Minibinder design against a WGR domain-containing protein

The target was a WGR domain-containing protein from Cyanophyceae, possibly represented here by just one domain.

Target sequence: MTVKIAYQLDKWLQSKWQRDTRFYTLTLCQNLFGEWTITKTWGSAIYRGFGKSKDLDCPDYQAALLIYYKLQERREKRGYKRVDLCQDIDESLASRHESSS

Starting minibinder sequence: QEKYNLRDLKKELEEALKKYGSPKTQKEAKSSIRGLKKGHLEIMKKAQQSRSAKARQELERKLQELAKITKSMMMDIIRKLRSQ

Computed backbone of the complex, before any changes:
């Protein structure tokens, strides 16, 4: 019997952050098992092939969302600038750019 | 794979790798898992860009297929580890 996993794609979030030559990518999504996870990826954009990555499994969406916002706030306080969108508060598709390339 | 769910299968794979995995086998398993994670991340990127219900249904179909492939791969790795 095949269990169909409910993927709620409209709830998936991502933000990309940069400070000098350092990057940080924060992702809230469901893994292939449907579990809510936070994925953190970080490193140097210049001298490394890839950064490091860590997944955090969360018990539900609300827990993941709380952690996601806390980690976003921490990036701002540490001097990171968001580089995946030009508008910080409105996440609509009214304005998009990748300013860090 | 009549009664395995993906969560239990993930735990079984981790246990088998810890108990039976050689450095070569662990490297191969990690490489395969990394490839599947890359496919998952590409779907996530497209999901952030898509507003069409049709496009999201296609992305969900791709996620279901990737989950099926991941399950099969994990079962194959576990079987090989336990048979060595």
């Amino acid at each position: 019997m095949t269990v169909k996993i409910a993927y709620q794609l409209d709830k998936w979030l991502q933000s990309k952050w940069q400070r000098d030559t350092r990057f940080y990518t924060l992702t809230l999504c469901q893994n292939l098992f449907g579990e809510w996870t936070i994925t953190k990826t970080w490193g140097s954009a210049i001298y490394r092939g890839f950064g490091k990555s860590k997944d955090l499994d969360c018990p539900d969406y609300q827990a993941a969302l709380l952690i996601y916002y806390k980690l976003q706030e921490r990036r701002e306080k540490r001097g990171y600038k968001r580089v995946d969108l030009c508008q910080d508060i409105d996440e609509s598709l009214a304005s998009r750019h990748e300013s860090s390339s | 794979q009549e009664k395995y769910n993906l969560r239990d299968l993930k735990k079984e794979l981790e246990e088998a790798l810890k108990k039976y995995g050689s450095p070569k086998t662990q490297k191969e398993a990690k490489s395969s898992i990394r490839g599947l994670k890359k496919g998952h991340l590409e779907i996530m990127k497209k999901a952030q860009q898509s507003r069409s219900a049709k496009a999201r249904q296609e992305l969900e179909r791709k996620l279901q297929e990737l989950a099926k492939i991941t399950k099969s791969m994990m079962m194959d790795i576990i079987r090989k580890l336990r048979s060595q």

Nothing was measured: all structures and outcomes described here are computed predictions.

Round 1 made two swaps in the binder, R7G in helix 1 and L66A in helix 3. Binding by this variant was predicted to trail that of the starting design. R7 had formed a salt bridge with target E35, and L66 had rested against target L32. Glycine removes the charge and tends to destabilize a helix, while alanine shortens a hydrophobic contact. The variant could not be placed reliably on the target, and either swap could have been responsible.

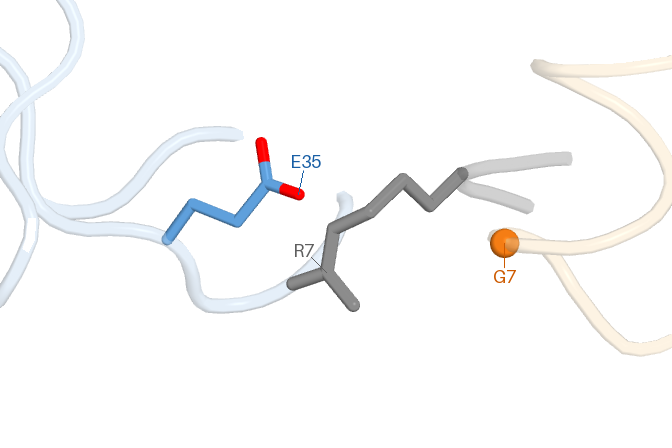
R7G near target E35, with the old side chain in gray, the new one in orange and target residues in blue. Only one of the repeated predictions is pictured each time, with dashes for its possible hydrogen bonds; only those that persist from model to model count as bonds in the text.

Round 2 grafted R7Y alone onto the starting design, which loosened its predicted grip on the target. No dependable binding arrangement emerged. Tyrosine offers bulk but no positive charge, so the loss of the salt bridge to target E35 was a plausible cause.

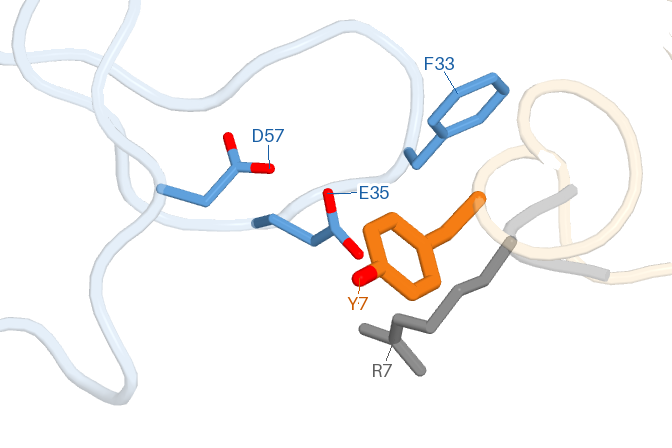
R7Y laid onto the earlier design's pose, with target F33, E35 and D57.

In round 3, the L6F/L63Y variant of the binder lost predicted affinity. L6, in helix 1, had lain against target F33, and L63, in helix 3, against target Y7 and W12. Both leucines already had aromatic partners, and larger, stiffer rings may not have fitted beside them. The variant's placement was uncertain, and the two effects could not be separated.

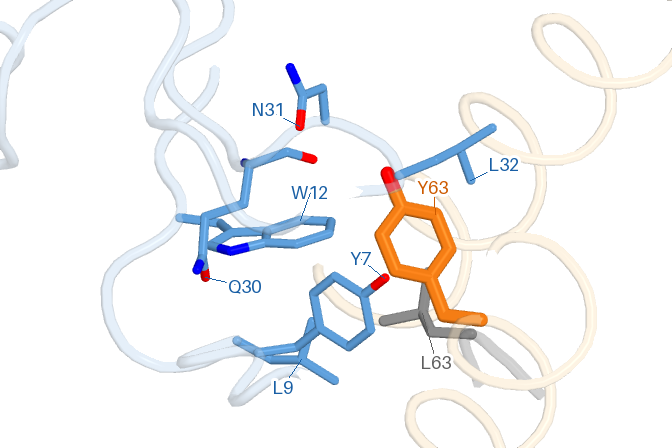
L63Y with target Y7, L9, W12 and L32.

Round 4 tried A67L in helix 3. Modelled binding fell short of that of the starting design. The alanine had only grazed target I5, Y7 and L32, which might suggest a hydrophobic gap to fill. With leucine, however, no reliable complex was found, perhaps because the helix passed too close to the target to admit a larger side chain.

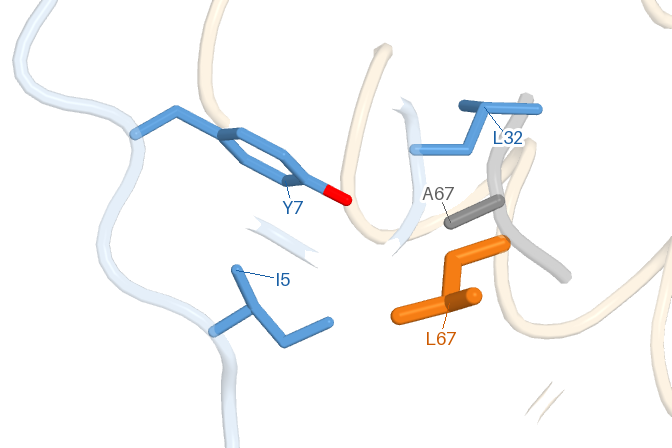
A67L with target I5, Y7 and L32.

In round 5, adding Q1S and K68Q to the starting design improved its predicted grip. Binder position 1 made no lasting contact as either residue. K68, in helix 3, had made none either, but Q68 hydrogen bonded to the backbone of target M1 and V3 and leaned against V3. A glutamine amide can both donate and accept hydrogen bonds, which suits exposed backbone. The binder also shifted, bringing its L6 against target V3, its K37 against target L32, and its Q48 into a hydrogen bond with target Q14. K68Q looked the likelier contributor, though it was not tested alone. Both swaps were carried forward.

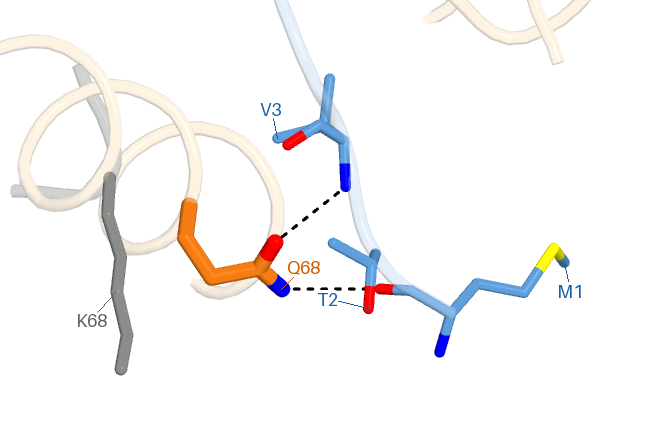
K68Q with target M1, T2 and V3.

In round 6, the Q64I variant lost predicted affinity relative to the best design so far. Q64, in helix 3, had hydrogen bonded to the backbone of target I5 while lying against target Y7. An isoleucine side chain cannot make that bond, and the binder no longer had a well-defined position. The site seemed to need a polar group despite its hydrophobic neighbors.

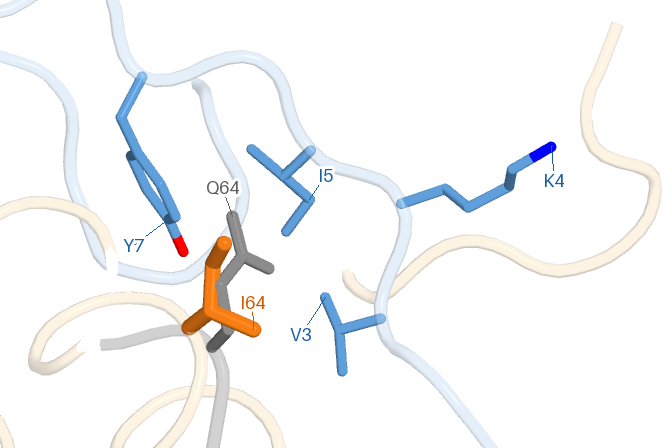
Q64I with target V3, K4, I5 and Y7.

Round 7 combined L36F, in helix 2, with A67L. Binding was predicted to be weaker than that of the best design so far. L36 had only brushed target L32, and A67 had lightly touched target V3, I5 and Y7. Enlarging both left no credible arrangement of the complex. Since A67L had already been unfavorable alone, the round revealed little about L36F.

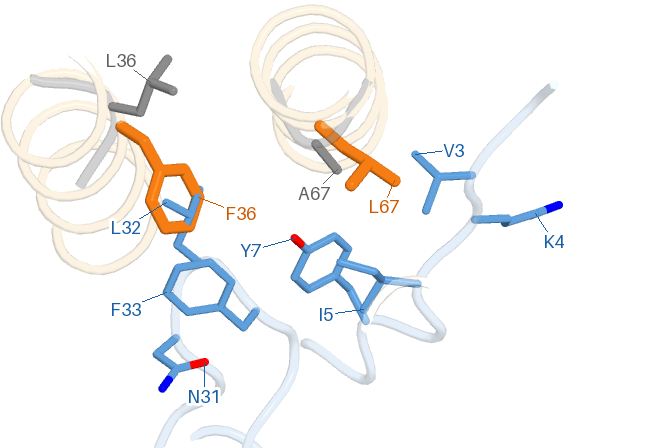
A67L and L36F laid onto the earlier design's pose, with target V3, I5, Y7, L32 and F33.

In round 8, grafting H40V and L63I onto the best design so far greatly loosened its modelled grip. H40, in helix 2, had hydrogen bonded to the backbone of target Q30, N31 and L32 and nestled against the latter two. Valine cannot supply those bonds. Isoleucine at binder position 63 kept the hydrophobic character but branches closer to the backbone, which could have spoiled the fit against target Y7 and W12. The resulting complex was too uncertain to show either effect.

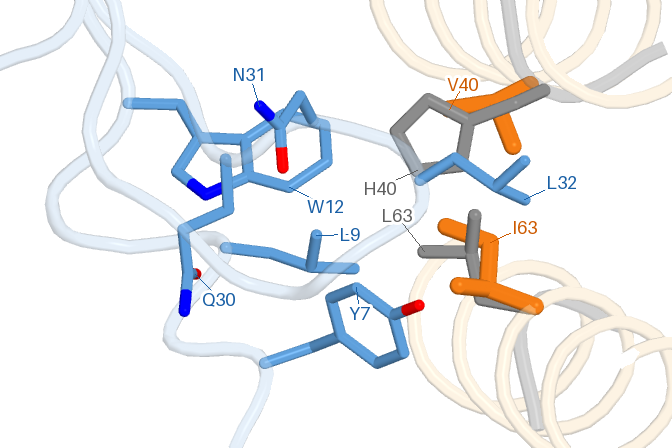
H40V and L63I laid onto the earlier design's pose, with target Y7, W12, Q30, N31 and L32.

In round 9, the H40L variant of the binder lost much of its predicted affinity. Again there was no trustworthy placement, this time from a single swap. Leucine is closer to histidine in size than valine is, but it too lacks the ring nitrogens. Both variants were consistent with binder position 40 needing to hydrogen bond to the target backbone around Q30.

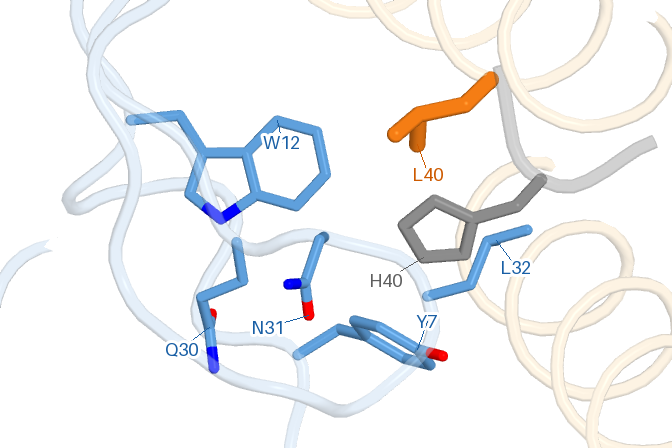
H40L with target Q30, N31 and L32.

Round 10 paired K10Y, in helix 1, with R56L, in helix 3. Predicted binding far surpassed that of the best design so far. Binder Y10 lay against target F33 as the lysine had, now offering one aromatic ring to another. R56 had formed a salt bridge with target D10, whereas L56 sat against both L9 and D10 of the target. Binder E60 and L63 also came against target L9, and binder R7 against target F33. Meanwhile, binder L6 left target V3, binder K37 left target L32, and Q68 lost its bond to target M1.

Better burial of the target's hydrophobic L9 and F33 may have outweighed these losses, including the salt bridge. Neither swap was isolated, and both were kept.

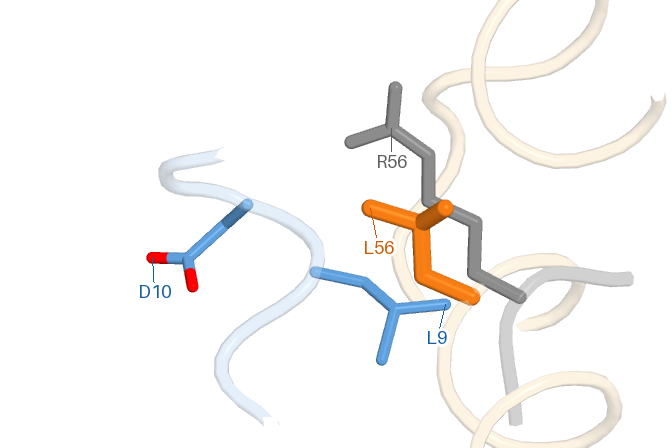
R56L with target L9 and D10.

In round 11, introducing Q48E and L59R sharply weakened the predicted hold of the best design so far. Q48, in helix 2, had rested against target Q14, and L59, in helix 3, had just reached target L9. Both swaps put a charge in place of a neutral residue, and arginine seemed a poor neighbor for the hydrophobic cluster around target L9. With no clear binding arrangement, the cause remained open.

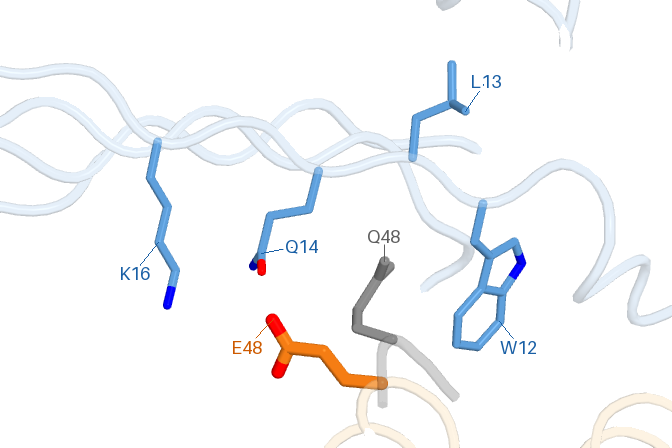
Q48E laid onto the earlier design's pose, with target W12, L13, Q14 and K16.

In round 12, the L63F/Q64F variant suffered a large loss of predicted affinity. L63 had fitted among target Y7, L9 and W12, while Q64 had contacted target K4 and Y7 and bonded to the backbone of I5. Adjacent phenylalanines removed that bond and probably crowded the surface. The binder's position could not be established.

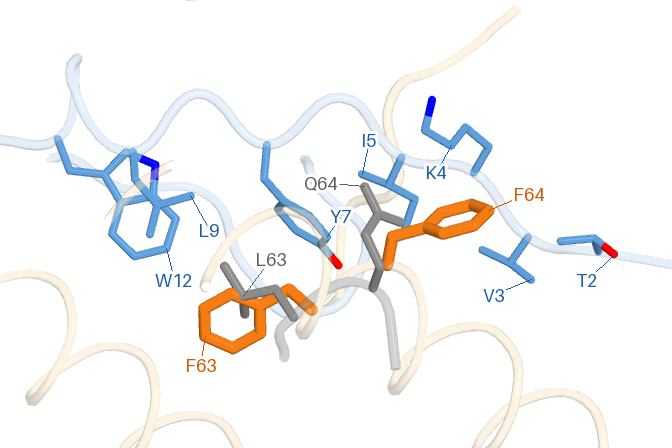
Q64F and L63F laid onto the earlier design's pose, with target K4, I5, Y7, L9 and W12.

Round 13 tested L6D with Q64N. Computed binding fell far behind that of the best design so far. L6 had lain against target I5 and F33, a hydrophobic patch ill suited to aspartate. Asparagine kept the amide of Q64 but, being one carbon shorter, may not have reached the target I5 backbone. No convincing complex resulted, and either swap could account for that.

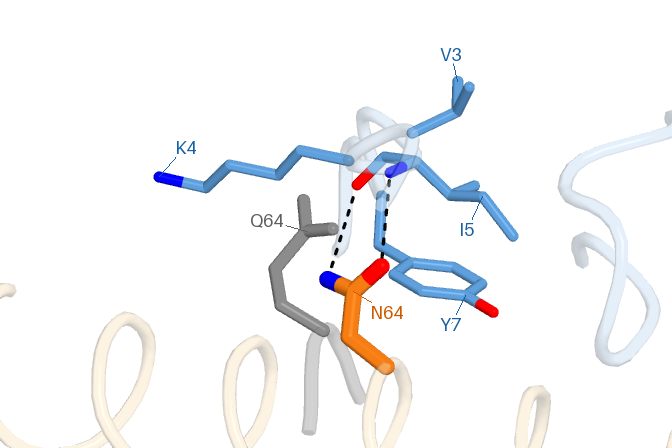
Q64N with target V3, K4, I5 and Y7.

In round 14, grafting K71W onto the best design so far tightened its predicted grip. This helix 3 position contacted target V3 both before and after the swap. Tryptophan's broad ring probably covered the valine better than a flexible, charged lysine had. Binder Q68 also settled against V3, and binder A67 against target Y7. This swap was made alone, so the gain could be assigned to it, and it was carried forward.

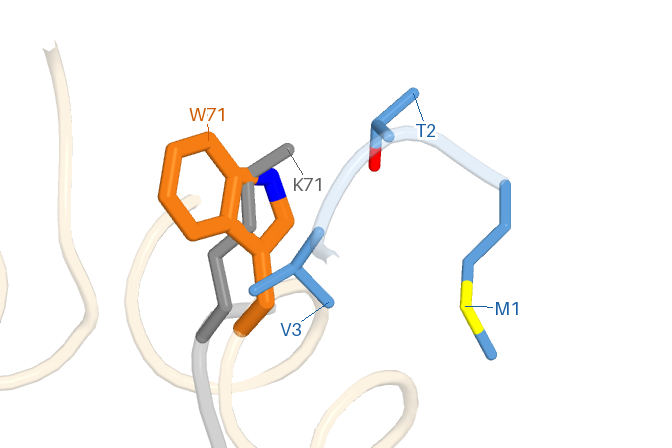
K71W with target M1, T2 and V3.

In round 15, the L66M variant lost predicted affinity. Leucine had sat firmly against target L32, but methionine only skimmed it. Binder A67 traded its contact with target Y7 for one with I5, binder L56 lost contact with target D10, and R51, in a binder loop, lost its hydrogen bond to the D10 backbone. Leucine's branched shape seemed to matter beyond hydrophobicity alone, a reading compatible with the earlier L66A variant.

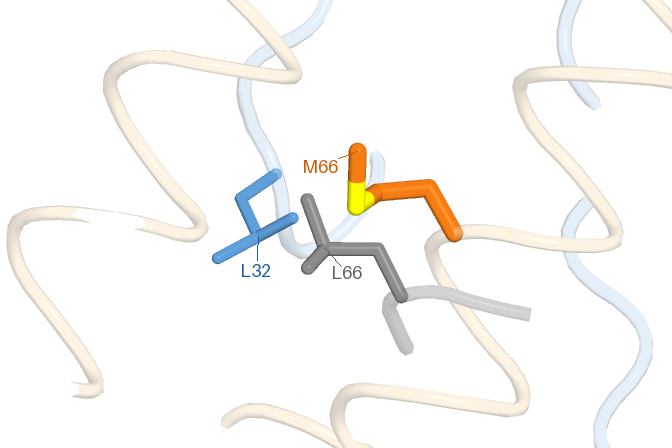
L66M with target L32.

Round 16 combined R7K with E65A, in helix 3. Binding was predicted to trail that of the best design so far by a wide margin. K7 preserved both the salt bridge with target E35 and the contact with target F33, and binder position 65 had no persistent target contact either way. The local contacts therefore did not explain the result. The binder did shift, and its R51 lost hydrogen bonds to the backbone of target L9, D10 and W12. That may have been the cost, but which swap caused it was unresolved.

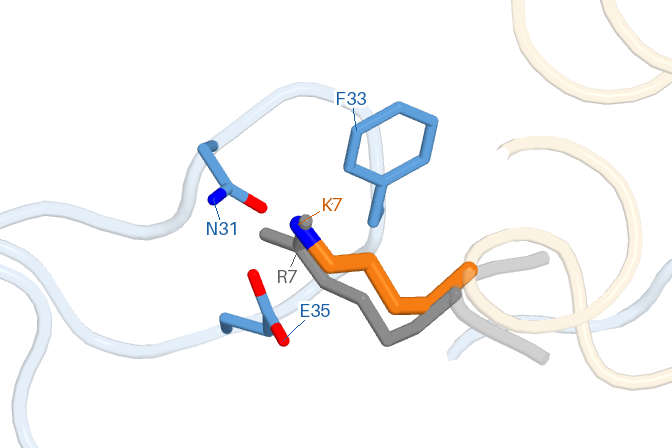
R7K with target N31, F33 and E35.

The best design overall came from round 14 and carried Q1S, K10Y, R56L, K68Q and K71W. Its interface was modelled with confidence, and it was predicted to bind far better than the starting design.

Final sequence: SEKYNLRDLYKELEEALKKYGSPKTQKEAKSSIRGLKKGHLEIMKKAQQSRSAKALQELERKLQELAQITWSMMMDIIRKLRSQ

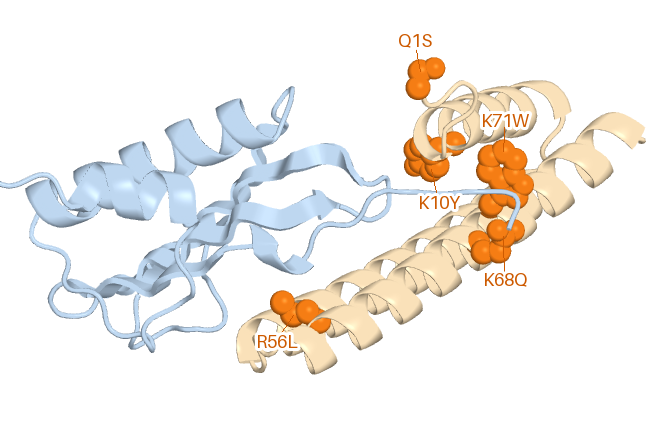
The final complex, with the target in pale blue, the binder in pale orange and side chains that differ from the start as orange spheres.

For this target, the predictions favor close-fitting hydrophobic side chains on several patches. Binder L56 and L63, along with M44 and A47, covered the target's Y7, L9 and W12 region. Binder L6 and Y10 met target F33, L66 and T70 met target L32, and W71 covered target V3. The successful aromatic swaps were at binder positions 10 and 71, where lysines already reached hydrophobic target residues, though only K71W was tested alone.

The predictions also favor polar side chains that reach the target's backbone: binder H40 to Q30, Q64 to I5, Q68 to V3, and R51 to L9, D10 and W12. Arginine was preferred at binder position 7, opposite target E35. Single swaps argued against an aliphatic residue at binder position 40 or 64, leucine at 67, tyrosine at 7 and methionine at 66. Paired swaps gave less certain grounds for keeping leucine at 6 and 63 and for avoiding new charges at 6, 48 and 59.